# Fitting a nanobody to a helical patch on an integrase

A glutamate, set in a helix among leucine, alanine and phenylalanine side chains, gives this site its mixed charged and greasy character. The target is an integrase from Gammaproteobacteria, possibly a single domain of it, and the binder is a nanobody. All structures and binding effects here are inferred by computation, not observed.

Target: MKPLLLEIHRITNGYARKGGKDNRAQQQRRMLAFGEFCIAQGAHSLGQVGGKHVIRYYRSEPMAELSDRTREAHYYALKQLWKLAEKQGCPPKPFTAERRQLPKQNR

Starting nanobody: QVQLVESGGGSVQAGGSLRLSCAASGSISSFHFLGWYRQAPGKQRELVAAIDFHGVIYYADFVKGRFTISRDNAKNTVYLQMNSLKPEDTAVYYCKAIKLIIGSGGEAYRYWGQGTQVTVSS

Co-folded model of the target and the binder:
Amino acid sequence: MKPLLLEIHRITNGYARKGGKDNRAQQQRRMLAFGEFCIAQGAHSLGQVGGKHVIRYYRSEPMAELSDRTREAHYYALKQLWKLAEKQGCPPKPFTAERRQLPKQNR
Amino acid sequence: QVQLVESGGGSVQAGGSLRLSCAASGSISSFHFLGWYRQAPGKQRELVAAIDFHGVIYYADFVKGRFTISRDNAKNTVYLQMNSLKPEDTAVYYCKAIKLIIGSGGEAYRYWGQGTQVTVSS
Repeated sequence: MKPLLLEIHRITNGYARKGGKDNRAQQQRRMLAFGEFCIAQGAHSLGQVGGKHVIRYYRSEPMAELSDRTREAHYYALKQLWKLAEKQGCPPKPFTAERRQLPKQNR
Repeated sequence: QVQLVESGGGSVQAGGSLRLSCAASGSISSFHFLGWYRQAPGKQRELVAAIDFHGVIYYADFVKGRFTISRDNAKNTVYLQMNSLKPEDTAVYYCKAIKLIIGSGGEAYRYWGQGTQVTVSS
């Protein structure tokens, strides 16, 4: 298993098991899917992962084609990952389908 | 390199079911995303469902619980079980595989099947 995925497993396994509910296990799988994307971007550790990876993830081919609700579910998984990894702040919020295009000045 | 071959399409009455299969000529365990797309005449190709390397599943909103994607790594096959079919589901359905290129800034190899026709009569 690649080092970044091992790191994510180590810090999230307790979270995934404590609830005893499929929801937390599903959230861990979303964190790992993001981790796999970050590996493809050249990251080897969570210390190398930042907001740019999150924005690129939302714009990756399958993520960009999915509903706003699906991208939001990934956002909440990444918020939890940021918390468990003790990163400062929050990950960027996803765009909506209406805002995927370049924004234009109102009026 | 890797070839994807869809099967299981055909004609069915509204409310019916079909199961599409996508057989790969090589291992599917290395793909980061596997999915089904569809294209009706005069429309753009659209994502129907996908499953990633870690088993996270994605559905388009129009699926509304009617379709189920799954994979069998031992058979190198991805499935789309389609239930409660509607005339608006009539389209050519394509299998797609994506393999991310490590260290490339997001580049990927993309593989498409030839498509299989699904026709739903009212």

Numbering runs sequentially along each chain, not by an antibody scheme. Every replacement is in the nanobody, and each design is compared with the parent sequence, meaning the best one so far.

## Design 1: Y58K and Y59L

In CDR2, Y58 rests on target L66, T70 and H74, while Y59 has no stable contact. The predicted binding outlook is negative. No reliable docking emerges, perhaps because lysine cannot cover that surface as a ring does.

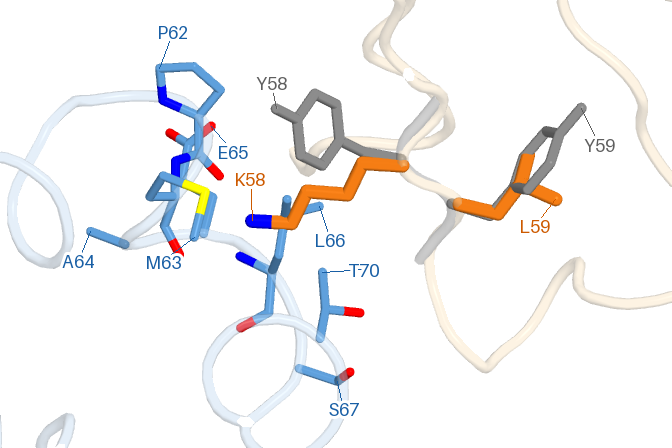
Y58K and Y59L are overlaid on the parent's pose near target L66 and T70, with old side chains gray, new ones orange and target residues blue. These views use one predicted model apiece and draw its polar contacts as dashes; the description keeps to bonds found in a majority of the models.

## Design 2: H54W and Y58I

H54, also in CDR2, lies against target L32 and E36, and Y58 covers the target's L66 patch. Set against the parent sequence, this variant is predicted to be inferior. Its placement is uncertain, so either added bulk at 54 or the lost ring at 58 could be responsible.

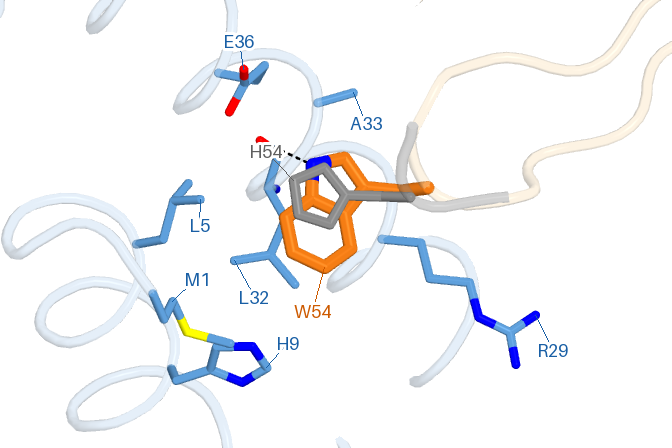
H54W is shown with target R29, L32, A33 and E36.

## Design 3: K96I and R110Y

Both CDR3 residues form salt bridges with target E61. Put simply, the replacements are predicted to loosen the nanobody's grip. The model finds no dependable arrangement, plausibly because that glutamate loses its positive partners.

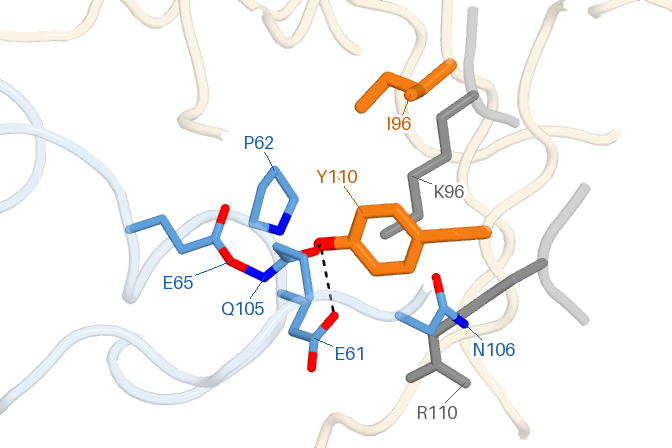
K96I and R110Y are shown with target E61, P62 and E65.

## Design 4: Y58R and G103L

Y58 sits on target L66, T70 and H74, and G103 in CDR3 makes a backbone-to-backbone hydrogen bond with target A40. With these replacements, the complex is expected to form less readily. No trustworthy structure is available to separate their effects.

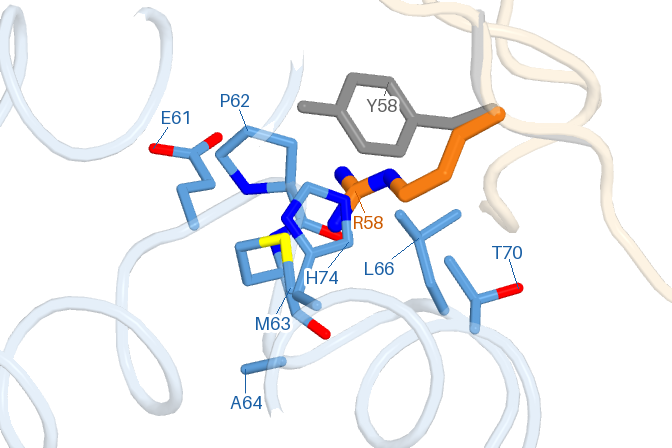
Y58R is overlaid on the parent's pose beside target L66, T70 and H74.

## Design 5: H54Q and V56W

H54 meets target L32 and E36, and V56 leans on target R29 and R30. The computed outlook is unfavorable. The binding mode is unresolved, though tryptophan may be too large for the valine's place.

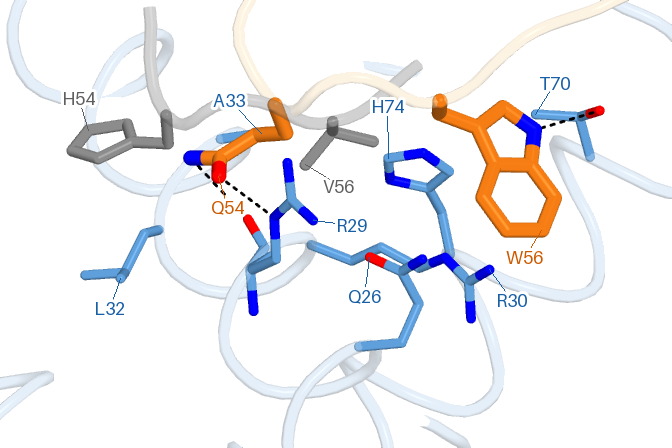
H54Q and V56W are shown with target R29, R30, L32 and A33.

## Design 6: Y58H and K96F

Y58 contacts the target's L66 patch, and K96 pairs with target E61. This variant is predicted to bind less well than the parent sequence, again without a credible docking. Every Y58 replacement has fared poorly, which suggests the tyrosine matters, but each came with a second change.

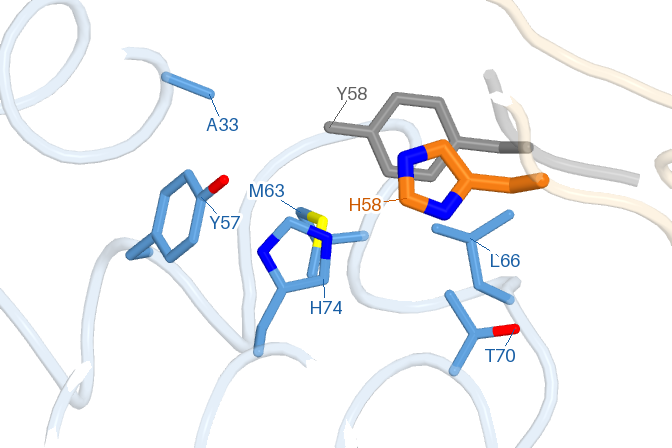
Y58H is shown with target L66, T70 and H74.

## Design 7: D52I and H54N

D52 in CDR2 only grazes target A33, while H54 lies on target L32 and E36. In short, this pair is predicted to make the nanobody stick far more tightly, and it becomes the parent sequence.

The nanobody shifts, bringing I52 lightly against target P62, M63, L66 and H74. N54 touches target L32 and A33, hydrogen-bonds to the backbone of target R29, and uses its own backbone to bond with target E36. Binder F53 gains target A33, F37 and Y57, while binder Y37 loses its packing against target E65. Removing a charge from greasy surroundings may let CDR2 settle closer, although neither replacement is tested alone.

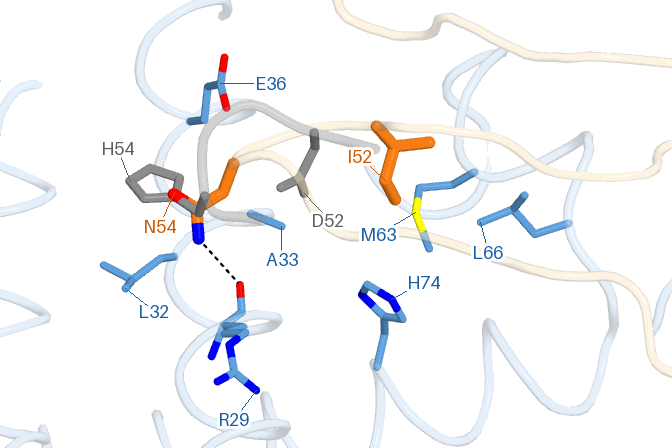
D52I and H54N are shown with target R29, L32, A33, E36, M63 and L66.

## Design 8: G55F and S104R

G55 in CDR2 has no lasting contact, and S104 in CDR3 brushes target Q41. With both replaced, the complex is expected to form more readily, so this is the new parent sequence.

F55 spreads across target L5, R29, L32, A33 and E36, whereas R104 finds no steady partner. N54 trades its contacts with target R29, L32 and A33 for a hydrogen bond to E36, and I52 settles on target L66. The ring covering nonpolar surface is the likelier source of the gain.

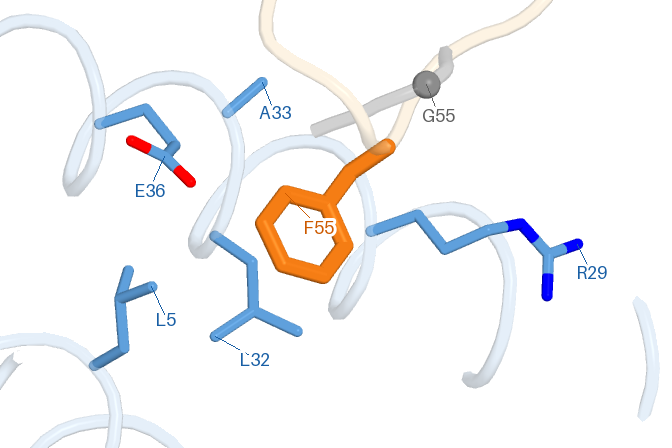
G55F is shown with target L5, R29, L32, A33 and E36.

## Design 9: I102E and G105P

In CDR3, I102 rests on target A40 and G105 skims target Q41. The predicted outlook is neutral, and the parent sequence stays. E102 only brushes the area around target A40, P105 makes no stable contact, and binder G103 loses its backbone bond. This edge of the interface seems to contribute little.

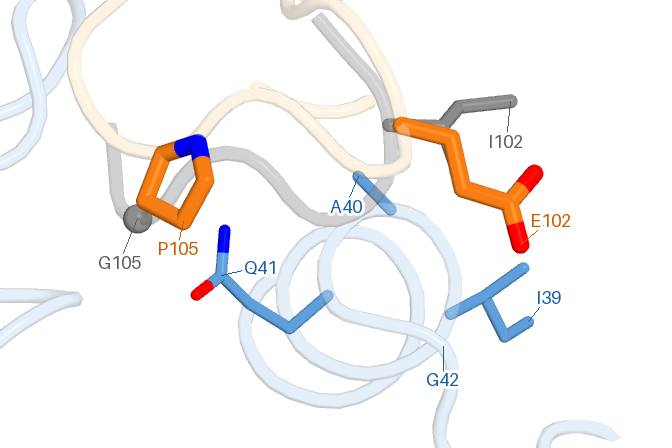
I102E and G105P are shown with target I39, A40, Q41 and G42.

## Design 10: F33A and F55L

F33 in CDR1 contacts target P62 and E65, and F55 covers the target patch around L32. Against the parent sequence, predicted binding is inferior. A33 of the binder keeps only target P62, L55 keeps only target L32, and N54 loses its bond to target E36. Smaller side chains probably leave too much surface uncovered, despite a new salt bridge from K96 to target E61.

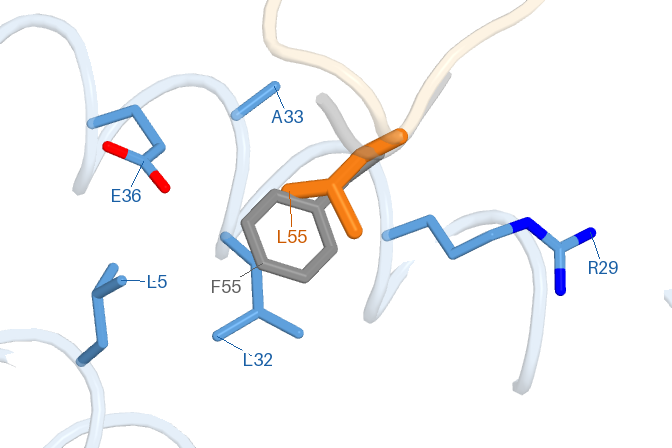
F55L is shown with target L5, R29, L32, A33 and E36.

## Design 11: F55I and R110N

F55 spans the target's L32 patch, and R110 lies along target E61 in a salt bridge. Put simply, the modelled grip weakens. I55 reaches only target R29 and L32, N110 offers target E61 just a hydrogen bond, and N54 again loses its bond to target E36. Both the missing ring and the missing charge may cost something.

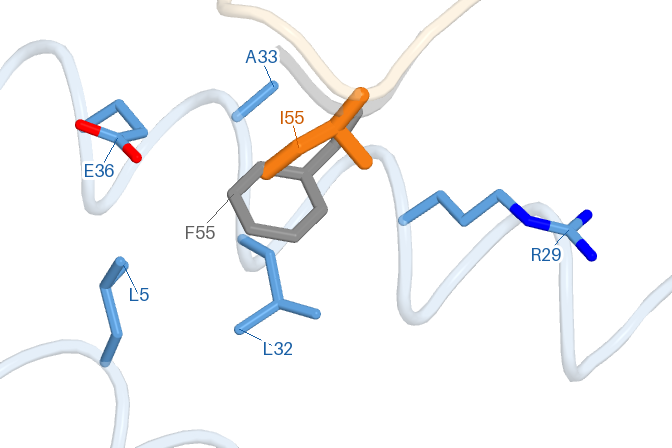
F55I is shown with target L5, R29, L32, A33 and E36.

## Design 12: F55Y and I98E

F55 occupies the same patch, and I98 in CDR3 touches target E61 and P62. After these replacements, the complex is expected to form about as readily, and neither is kept.

Y55 retains the ring's contacts except target L5, supporting an aromatic preference here. E98 sits near the like charges of target E61 and E65, but new backbone bonds from binder G106 and A108 to E61 may compensate.

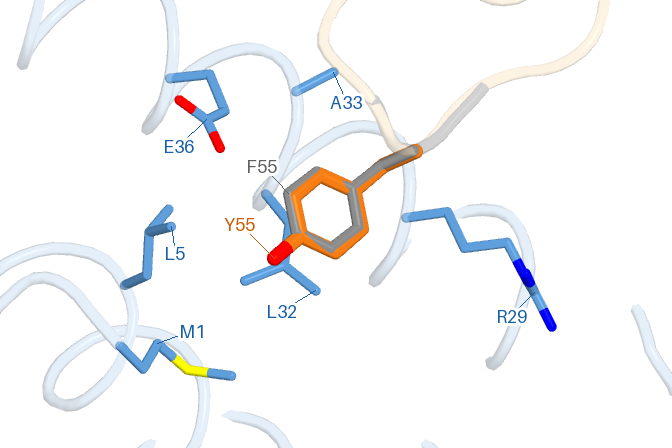
F55Y is shown with target R29, L32, A33 and E36.

## Design 13: F33Y and F53Y

F33 meets target P62 and E65, while F53 nestles among target A33, E36, F37, Y57 and P62. The computed outlook is essentially unchanged, so the parent sequence stands. Both tyrosines preserve those contacts, and Y53 adds a hydrogen bond to target S60. The rings appear to matter more than the hydroxyls.

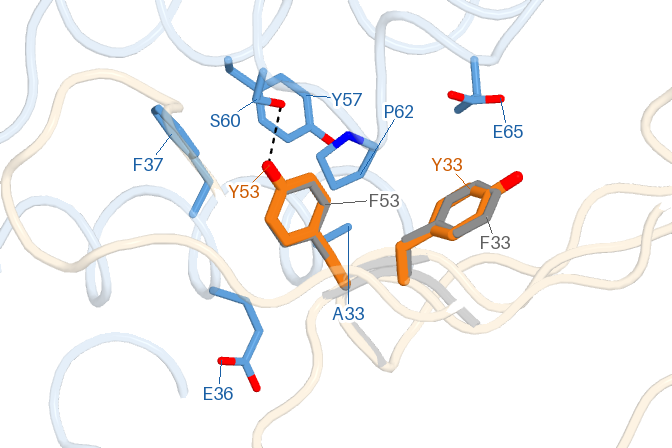
F33Y and F53Y are shown with target F37, Y57, S60, P62 and E65.

## Design 14: H32N and I52D

H32 in CDR1 lightly touches target A40 and P62, and I52 sits on target L66. This variant is predicted to be far inferior to the parent sequence, with no convincing placement. Returning a carboxylate to the neighborhood of that leucine is the likely problem.

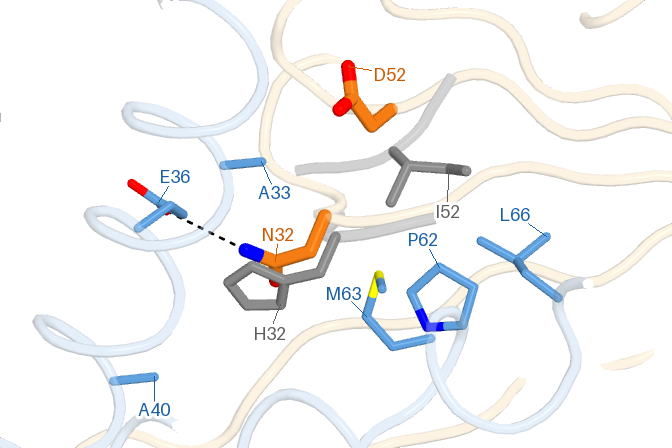
H32N and I52D are shown with target A40, P62, M63 and L66.

## Design 15: F33Y and I102M

F33 lies on target P62 and E65, and I102 on target A40. In short, the nanobody is predicted to stick much as before, and the parent sequence is retained. Both conservative replacements keep their partners, which probably explains the tie.

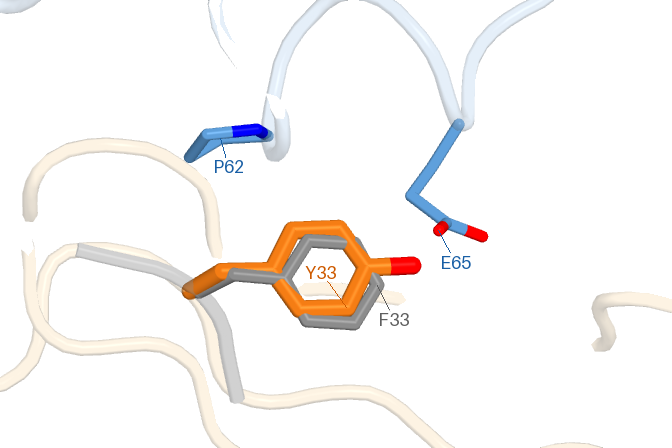
F33Y is shown with target P62 and E65.

## Design 16: H32N and G106L

H32 grazes target A40 and P62, and G106 in CDR3 grazes target Q41. The complex is expected to form about as readily, so neither replacement is adopted.

N32 still brushes target P62. L106 reaches target F37, R56, R59 and S60, and the contacts do not explain why this brings no gain. Tolerance of H32N here points further toward I52D as the trouble in design 14.

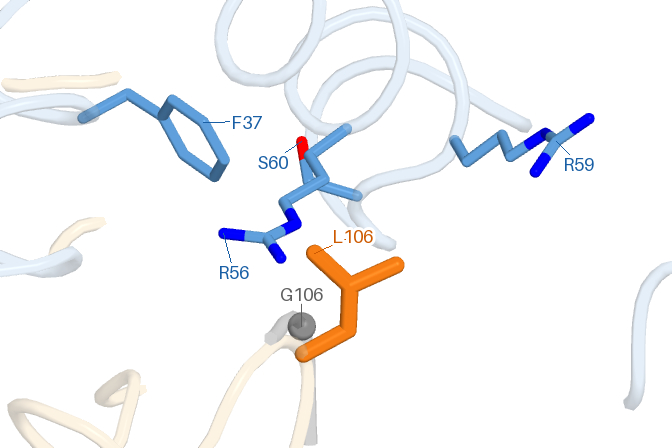
G106L is shown with target F37, R56, R59 and S60.

## Design 17: V56D and G103Q

V56 contacts target R29, R30 and H74, and G103 bonds to the backbone of target A40. The predicted outlook is neutral, leaving the parent sequence in place. D56 gains a salt bridge to target R30 and a hydrogen bond to H74, while Q103 and binder L100 no longer hold target A40. These gains and losses may cancel.

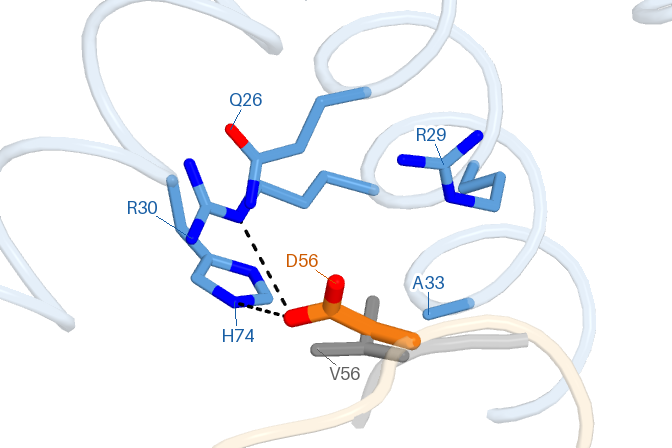
V56D is shown with target R29, R30 and H74.

## What this target wants from a binder

The best sequence is design 8, carrying D52I, H54N, G55F and S104R. It has a confidently modelled interface and is predicted to bind far better than the start.

Final nanobody: QVQLVESGGGSVQAGGSLRLSCAASGSISSFHFLGWYRQAPGKQRELVAAIIFNFVIYYADFVKGRFTISRDNAKNTVYLQMNSLKPEDTAVYYCKAIKLIIGRGGEAYRYWGQGTQVTVSS

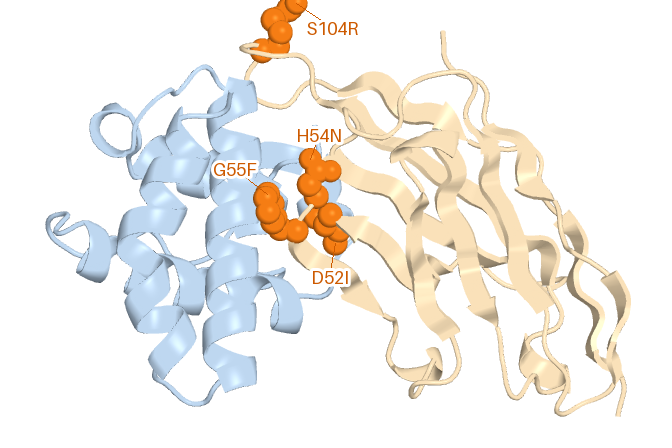
The final complex shows the target in pale blue and the nanobody in pale orange, with changed side chains as orange spheres.

The predictions favor an interface led by CDR2: a nonpolar residue at 52 against target L66, asparagine at 54 bonding to target E36, and aromatic rings at 53 and 55 along the helix bearing target L32, A33 and F37. They also favor keeping Y58 over target L66 and T70, a ring at 33 by target P62, and positive K96 and R110 facing target E65 and E61. Binder D61 pairs with target R69 but is never varied, and positions 102 to 106 appear comparatively forgiving.

The changes to avoid are aspartate at 52, aliphatic replacements for the ring at 55, loss of Y58 or the CDR3 charges at 96 and 110, and possibly tryptophan at 54 or 56. Because replacements always come in pairs, each of these preferences remains an inference.